Interviewer: What is the starting design, and how does it sit on its target?

The target, a probable non-specific lipid-transfer protein from barley: ACEPAQLAVCASAILGGTKPSGECCGNLRAQQGCLCQYVKDPNYGHYVSSPHARDTLNLCGIPVPHC

The starting antibody Fv, numbered sequentially along each chain: VH: EVQLVESGGGLVQPGGSLRLSCAASGFTLLDYIMNWVRQAPGKGLEWVGEINRIEPLETTHYAESVKGRFTISRDDSKNSLYLQMNSLKTEDTAVYYCARDDVDYDDGGGSFPYMDPWGQGTTVTVSS VL: DIVMTQTPLSLSVTPGQPASISCKSSQSLSFFGITNFVNWVLQKPGQSPQRLIYETSNRDSGVPDRFSGSGSGTDFTLKISRVEAEDVGVYYCMQFIGGPTFGQGTKLEIK

Here is the predicted structure of the unmutated complex.
């Protein structure tokens, strides 16, 4: 199930461009199937479409989804 | 003592190019996210762009107003940050500041970066 | 881009009196339940900007306790409980949730 609250640990990486922690990467990996849902969500889409979000996925070894 | 000093500003015609420099002392520039911010005469502050540290992934991001025209780079051997400005427009006239995000990139992701310190600024005038 | 709107744009205050500056964002500044994405920056006359408040409510080192920040969602406030002559300058709010943007600035003057 999609649990967006698990991404809170990624805030400094996704928004601020810092190095994602292992917990951040683990939570993103667990939410991989939800990323396009978040991209389309008006409450979250702006944040997960940001350039730091793409950098964070790349640093975690997670393919950037095609939505 | 952490210090940033900008240079390279001047008068340039519309369509011209200019390269700004920001020399860092008191810290290793490649370990931090670095920003350019500008302030048009009598106006407020506008973020221009950023460059992340060199390892493992050195990325740049830009404000829409400058994307495709401005390029941020750095030279680790000189501990210096650069802003290459091409296709300059009169609305690019501003004082340009460099600013460090005060959190080391490798701080484990627990801290939010925010701009401190700022340099003294260098003035760019784009005028015919 | 997220637009930050400051009010008032100019403020003239008698020394010792309080001042309050409002900053409103064009969209909620919330990231998965985290809401601490506003900084306040002061630019004193003839000087470069300097950090004042980080993460909505935390004073930077050396900032007097007469400064306080608060807010969440779209509404953020900087308060000065007793304005001093050294407080003159232009105050900017900024957000950093989706690429940094700044408010227009509020010029504080002594009456």
């Amino acid at each position: 199930a999609c649990e967006p609250a698990q991404l809170a640990v990624c805030a400094s990486a996704i928004l601020g461009g810092t190095k994602p922690s292992g917990e951040c990467c683990g939570n993103l990996r667990a939410q991989q199937g939800c990323l396009c849902q978040y991209v389309k969500d008006p409450n979250y889409g702006h944040y997960v479409s940001s350039p730091h979000a793409r950098d964070t996925l790349n640093l975690c070894g997670i393919p950037v989804p095609h939505c | 003592e952490v210090q940033l000093v900008e240079s390279g500003g001047g008068l340039v015609q519309p369509g011209g190019s200019l390269r700004l420099s920001c020399a860092a002392s008191g810290f290793t520039l490649l370990d931090y996210i670095m920003n350019w911010v500008r302030q048009a005469p009598g106006k407020g502050l506008e973020w221009v762009g950023e460059i992340n540290r060199i390892e493992p992934l050195e990325t740049t991001h830009y404000a829409e107003s400058v994307k495709g025209r401005f390029t941020i780079s750095r030279d680790d051997s000189k501990n210096s940050l650069y802003l290459q400005m091409n296709s300059l427009k009169t609305e690019d006239t501003a004082v340009y500041y460099c600013a460090r995000d005060d959190v080391d990139y490798d701080d484990g992701g627990g801290s939010f970066p925010y701009m401190d310190p700022w340099g003294q600024g260098t003035t760019v005038t784009v005028s015919s | 881009d997220i637009v930050m709107t400051q009010t008032p744009l100019s403020l003239s205050v008698t020394p010792g009196q309080p001042a309050s500056i409002s900053c409103k964002s064009s969209q909620s500044l919330s990231f998965f339940g985290i809401t601490n994405f506003v900084n306040w920056v002061l630019q004193k006359p003839g000087q470069s900007p300097q950090r004042l408040i980080y993460e909505t409510s935390n004073r930077d080192s050396g900032v007097p306790d007469r400064f306080s920040g608060s807010g969440s969602g779209t509404d953020f406030t900087l308060k000065i409980s007793r304005v001093e002559a050294e407080d003159v300058g232009v105050y900017y709010c900024m957000q950093f949730i989706g690429g940094p943007t700044f408010g227009q600035g509020t010029k504080l003057e002594i009456k």

Designer: All structures and outcomes here are computed predictions, untested by experiment. Light-chain Phe31 and Phe32 cover a largely hydrophobic patch including target Leu7, Ala8, Leu15 and Tyr47. Heavy-chain Glu50 hydrogen-bonds to target His52, and heavy-chain Thr59 and His61 to target Asp55.

Interviewer: What do heavy-chain R53N and P56G with light-chain I97V do?

Designer: They are predicted to be tolerated, and the parent sequence stays. Light-chain Val97 keeps target Leu15 but loses Tyr47. Heavy-chain Ile54 replaces the proline against target Leu59, perhaps offsetting that residue's removal.

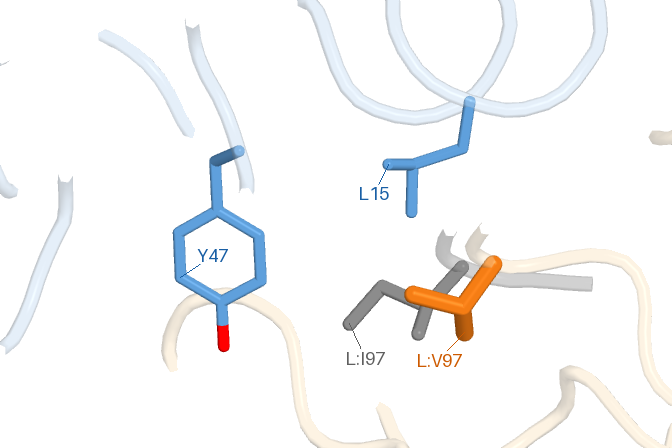
Light-chain I97V beside target Leu15 and Tyr47, with the old side chain gray, the new orange and the target blue. Throughout, dashed lines are the polar contacts of just the one model drawn; only those that persist from model to model count as bonds in the text.

Interviewer: And light-chain S30L, F37Y, I97V and G99V?

Designer: Predicted binding is improved, making this the parent sequence. Light-chain Val97 adds target His46, Leu30 and Tyr37 preserve their predecessors' contacts, and Val99 makes no lasting contact. Heavy-chain Arg53 gains a hydrogen bond to the backbone of target Gly16. No single substitution can take the credit.

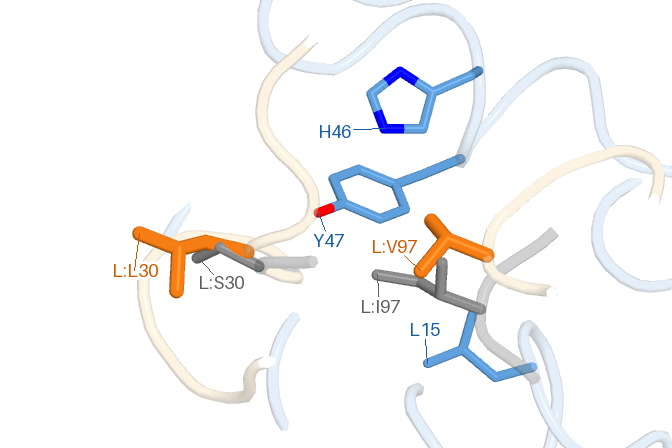
Light-chain I97V and S30L with target Leu15, His46 and Tyr47.

Interviewer: What about heavy-chain R53S alone?

Designer: Predicted affinity falls, so arginine stays. It hydrogen-bonds to the backbone of target Gly16 and Gly17, which serine is probably too short to reach. Asparagine was tolerated in the earlier combination, but arginine had no such bonds to lose there.

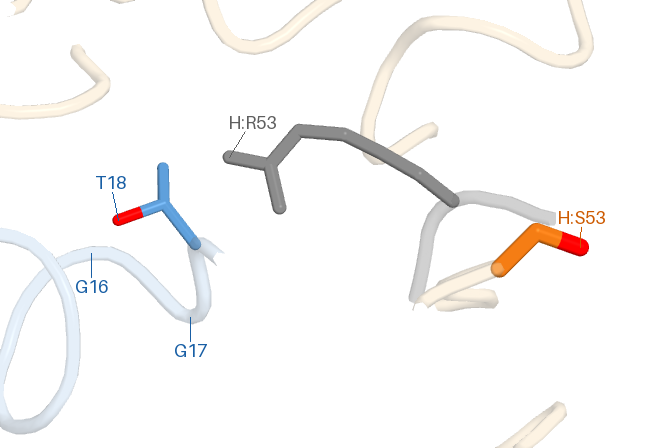
Heavy-chain R53S with target Gly16, Gly17 and Thr18.

Interviewer: Heavy-chain E50N and Y105H, with light-chain F31I and G98Y?

Designer: That brings a large predicted loss, with no reliable placement of the antibody. In the parent sequence, heavy-chain Glu50 bonds to target His52, and light-chain Phe31 lies against target Ala11, Ile14, Leu15 and Tyr47. Disturbing either could be costly, but the cause is unresolved.

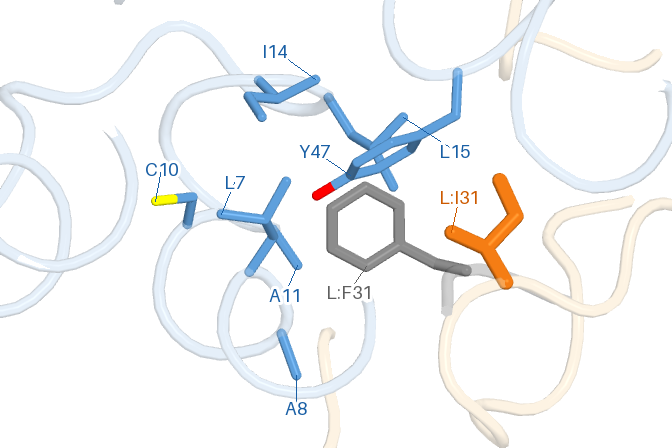
Light-chain F31I with target Ala11, Ile14, Leu15 and Tyr47.

Interviewer: Heavy-chain E55D and P56G, with light-chain T35K and G98S?

Designer: This variant is predicted to be advantageous and is carried forward. Heavy-chain Asp55 forms a salt bridge with target Lys19, where glutamate had no stable partner. The proline's contacts go, but heavy-chain Ile54 picks up target Thr18 and Lys19. The light-chain substitutions add no contacts, so the charge pair is a plausible contributor, though not isolated.

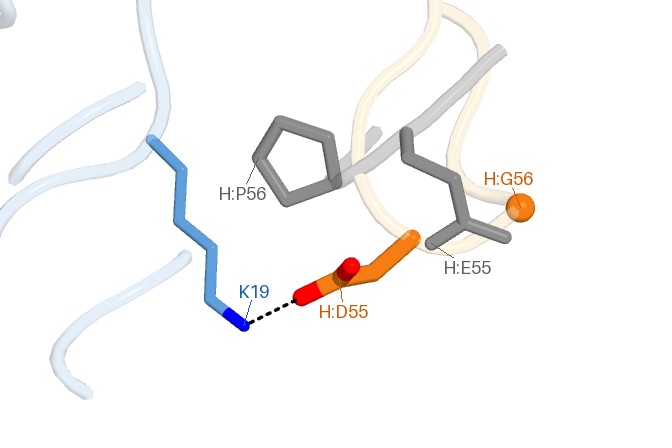
Heavy-chain P56G and E55D near target Lys19, with the old binder overlaid on the new pose.

Interviewer: How does light-chain V97A fare?

Designer: Predicted affinity rises, and alanine joins the parent sequence. It gives up target Leu15 and keeps Tyr47, while light-chain Phe31 gains target Cys10. A smaller side chain may let the neighbouring loops settle better, although the contacts alone don't explain the gain.

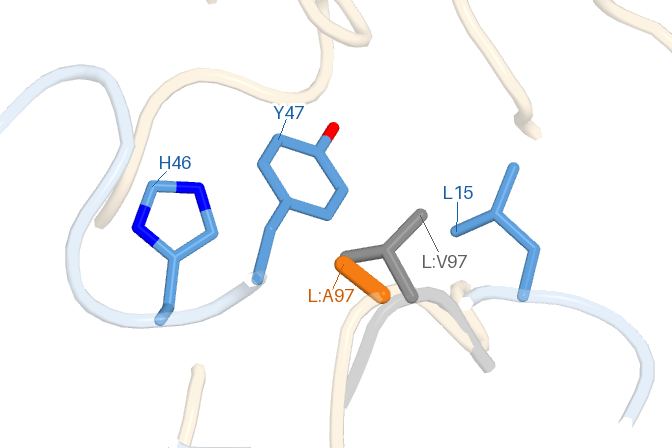
Light-chain V97A with target Leu15, His46 and Tyr47.

Interviewer: Heavy-chain Y105E, with light-chain I34E and T56V?

Designer: They give a predicted gain, and all are kept. Heavy-chain Glu105 loses tyrosine's contact with target Thr18 and only grazes Ser12. Light-chain Glu34 still meets target Ala8, and light-chain Val56 stays off the interface. The benefit may be indirect: heavy-chain Phe112 gains target Leu15, and light-chain Phe32 gains target Ala8.

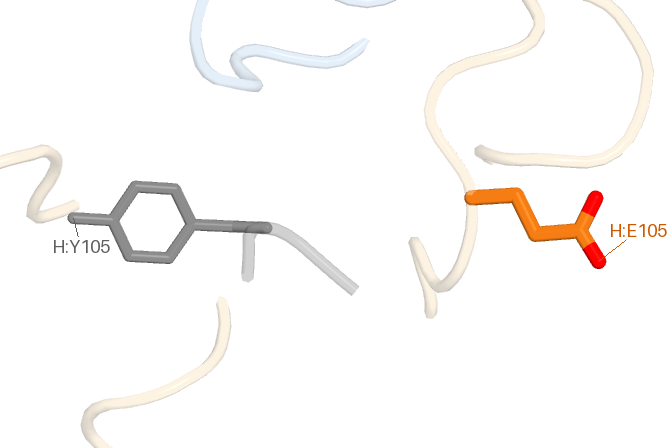
Heavy-chain Y105E, with the old binder overlaid on the new pose.

Interviewer: Heavy-chain E50T and T59R, with light-chain E34M and F96E?

Designer: Predicted binding is sharply reduced. Heavy-chain Arg59 makes a salt bridge with target Asp55, but heavy-chain Thr50 loses the hydrogen bond to target His52. Light-chain Glu96 scarcely reaches target Leu15, offering a charge where a ring suited that hydrophobic side chain. These losses probably outweigh the bridge.

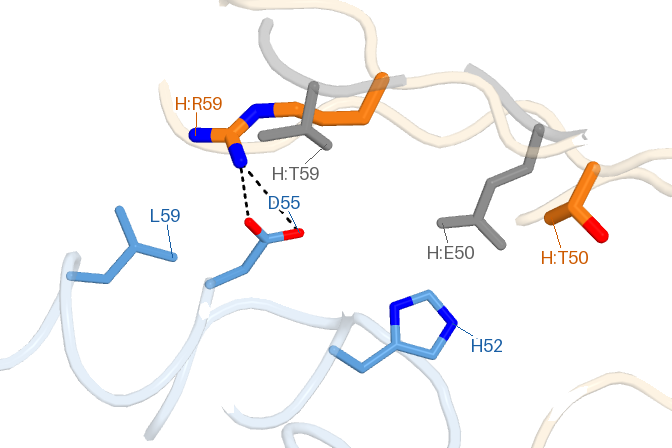
Heavy-chain T59R and E50T with target His52, Asp55 and Leu59.

Interviewer: Heavy-chain D106Q, with light-chain F32L and A97I?

Designer: The combination is predicted to be very damaging. Light-chain Leu32 loses the ring's contacts with target Pro4 and Tyr44, and light-chain Ile97 trades target Tyr47 for Leu15 and His46. Heavy-chain position 106 remains out of contact, so lost aromatic coverage or added bulk seems likelier to matter.

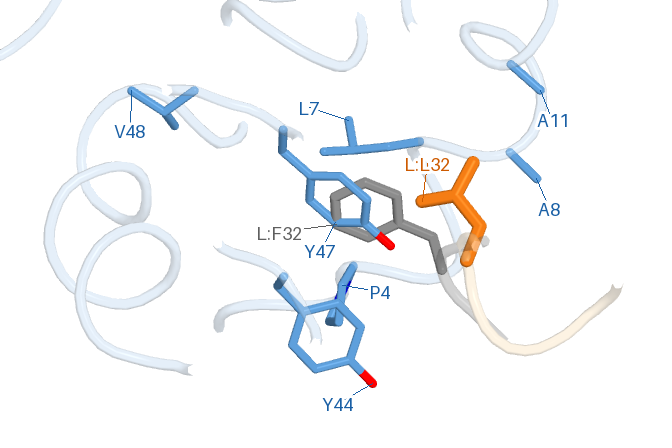
Light-chain F32L with target Pro4, Leu7, Tyr44 and Tyr47.

Interviewer: Heavy-chain F112R, with light-chain F32V, A97G and S98T?

Designer: Predicted affinity falls steeply. Heavy-chain Phe112 covers target Ala11, Ser12, Leu15 and Gly16, whereas arginine merely brushes Gly16. Light-chain Val32 loses target Tyr47, and light-chain Gly97 hardly meets it. Light-chain Thr98 adds packing on target His46 and Tyr47, apparently too little to replace the lost hydrophobic contact.

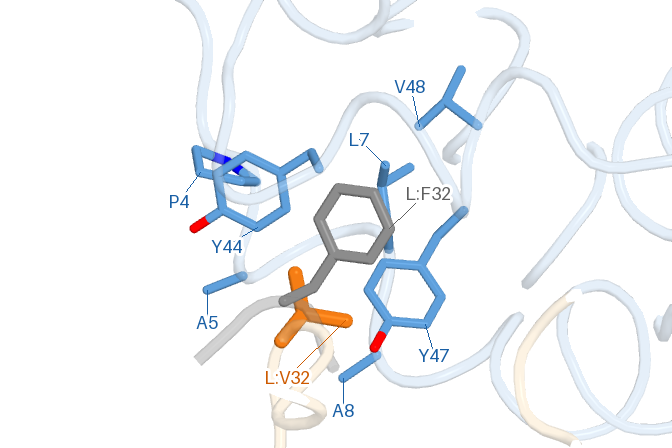
Light-chain F32V with target Pro4, Leu7, Tyr44 and Tyr47.

Interviewer: What of heavy-chain E50S, D55W, V103L and F112Y?

Designer: The predicted loss is large, and the pose too uncertain to read. The variant removes the acidic partners of both target His52 and Lys19, which could explain it, though the other substitutions may contribute.

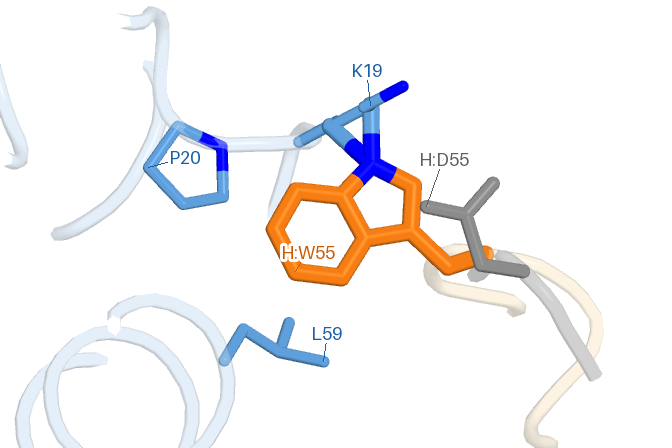
Heavy-chain D55W with target Lys19, Pro20 and Leu59.

Interviewer: Heavy-chain L57M and V103L, with light-chain F32Y and Y37I?

Designer: Predicted binding is greatly reduced. Light-chain Tyr32 and Ile37 keep the same target partners, heavy-chain Met57 remains peripheral, and heavy-chain Leu103 moves from target Thr18 to Gly16. Heavy-chain Ile54 also leaves target Thr18. Such modest shifts don't readily explain the drop.

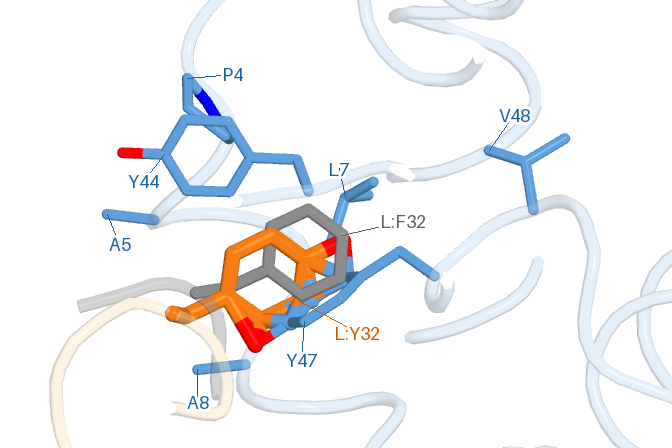
Light-chain F32Y with target Pro4, Leu7, Tyr44 and Tyr47.

Interviewer: Heavy-chain I54W and V103T, with light-chain E34M and A97F?

Designer: Together they are predicted to be highly damaging. Heavy-chain Trp54 adds target Gly17 and Asp55, and light-chain Phe97 adds target Leu15. However, light-chain Leu29 and Leu30 lose their backbone hydrogen bonds to target Tyr47, and heavy-chain Asp55 stops packing against target Lys19. The larger rings may displace their neighbours.

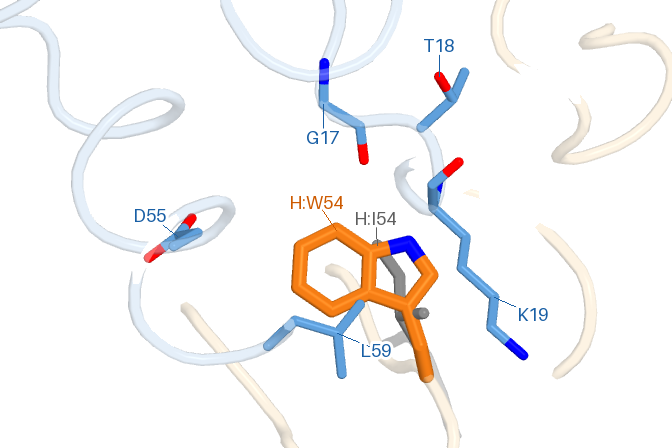
Heavy-chain I54W with target Gly17, Thr18, Lys19, Asp55 and Leu59.

Interviewer: Heavy-chain E105Y and D106S, with light-chain A97V?

Designer: Predicted affinity falls a long way. Heavy-chain Tyr105 regains target Thr18, while heavy-chain Ser106 has no partner. Light-chain Val97 regains target Leu15 as light-chain Phe96 loses it, suggesting competition for space.

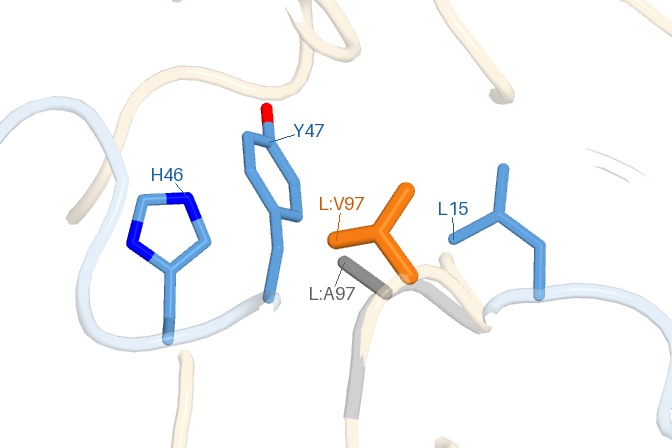
Light-chain A97V with target Leu15, His46 and Tyr47.

Interviewer: And heavy-chain D102S and G109T with light-chain A97V?

Designer: This too gives a large predicted loss. Neither heavy-chain position holds the target before or after, though both could shape their loop. Light-chain Val97 again reaches target Leu15, and now heavy-chain Phe112 loses it, consistent with crowding.

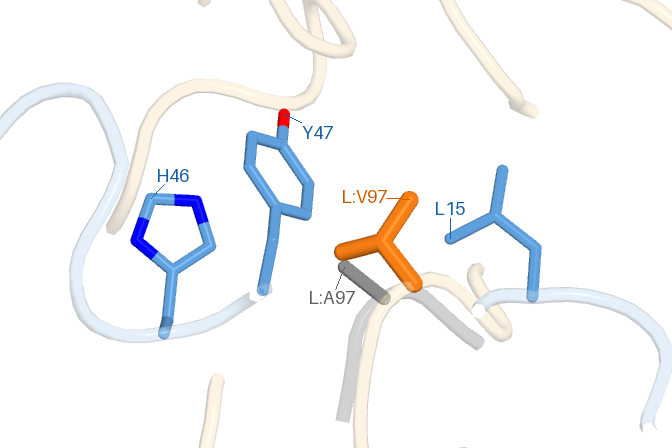
Light-chain A97V beside target Leu15, His46 and Tyr47.

Interviewer: What does heavy-chain L57I do?

Designer: Predicted binding is essentially unchanged, and leucine stays. It only skims target Asn58 and Leu59, so isoleucine's lack of contact probably costs little.

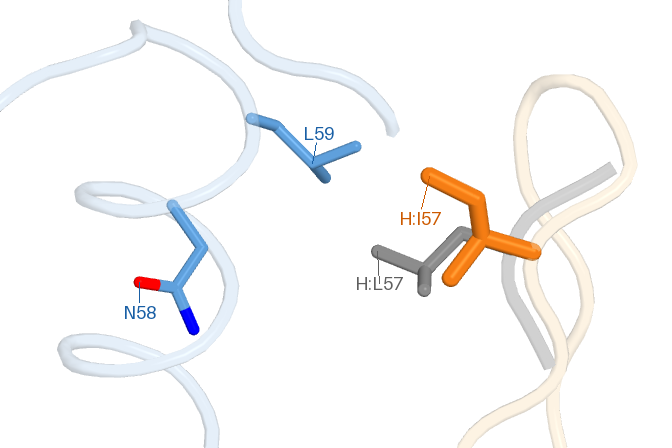
Heavy-chain L57I with target Asn58 and Leu59.

Interviewer: Which design comes out best?

Designer: The one carrying heavy-chain E55D, P56G and Y105E, with light-chain S30L, I34E, T35K, F37Y, T56V, I97A, G98S and G99V. Its predicted binding is greatly improved over the start, and its interface is confidently modelled.

Its sequence: VH: EVQLVESGGGLVQPGGSLRLSCAASGFTLLDYIMNWVRQAPGKGLEWVGEINRIDGLETTHYAESVKGRFTISRDDSKNSLYLQMNSLKTEDTAVYYCARDDVDEDDGGGSFPYMDPWGQGTTVTVSS VL: DIVMTQTPLSLSVTPGQPASISCKSSQSLLFFGEKNYVNWVLQKPGQSPQRLIYEVSNRDSGVPDRFSGSGSGTDFTLKISRVEAEDVGVYYCMQFASVPTFGQGTKLEIK

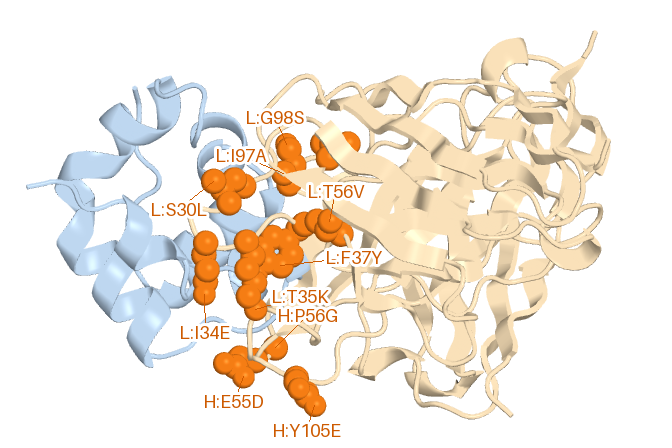
The final complex, with the target pale blue, the binder pale orange and side chains that differ from the start as orange spheres.

Interviewer: What does this target want from a binder?

Designer: The predictions favor phenylalanines at light-chain 31, 32 and 96 and heavy-chain 112, covering the hydrophobic surface around target Ala8, Leu15 and Tyr47. Beside them, they favor a small alanine at light-chain 97 and backbone hydrogen bonds from light-chain 28 to 30 to target Tyr47.

On the polar side, they favor heavy-chain Glu50 facing target His52, heavy-chain Asp55 facing target Lys19, and arginine over serine at heavy-chain 53. They disfavor shrinking or charging the aromatic residues, removing those acids, or enlarging light-chain 97, even when new contacts appear. Only the preferences at heavy-chain 53 and light-chain 97 rest on single substitutions; the others are inferred from combinations.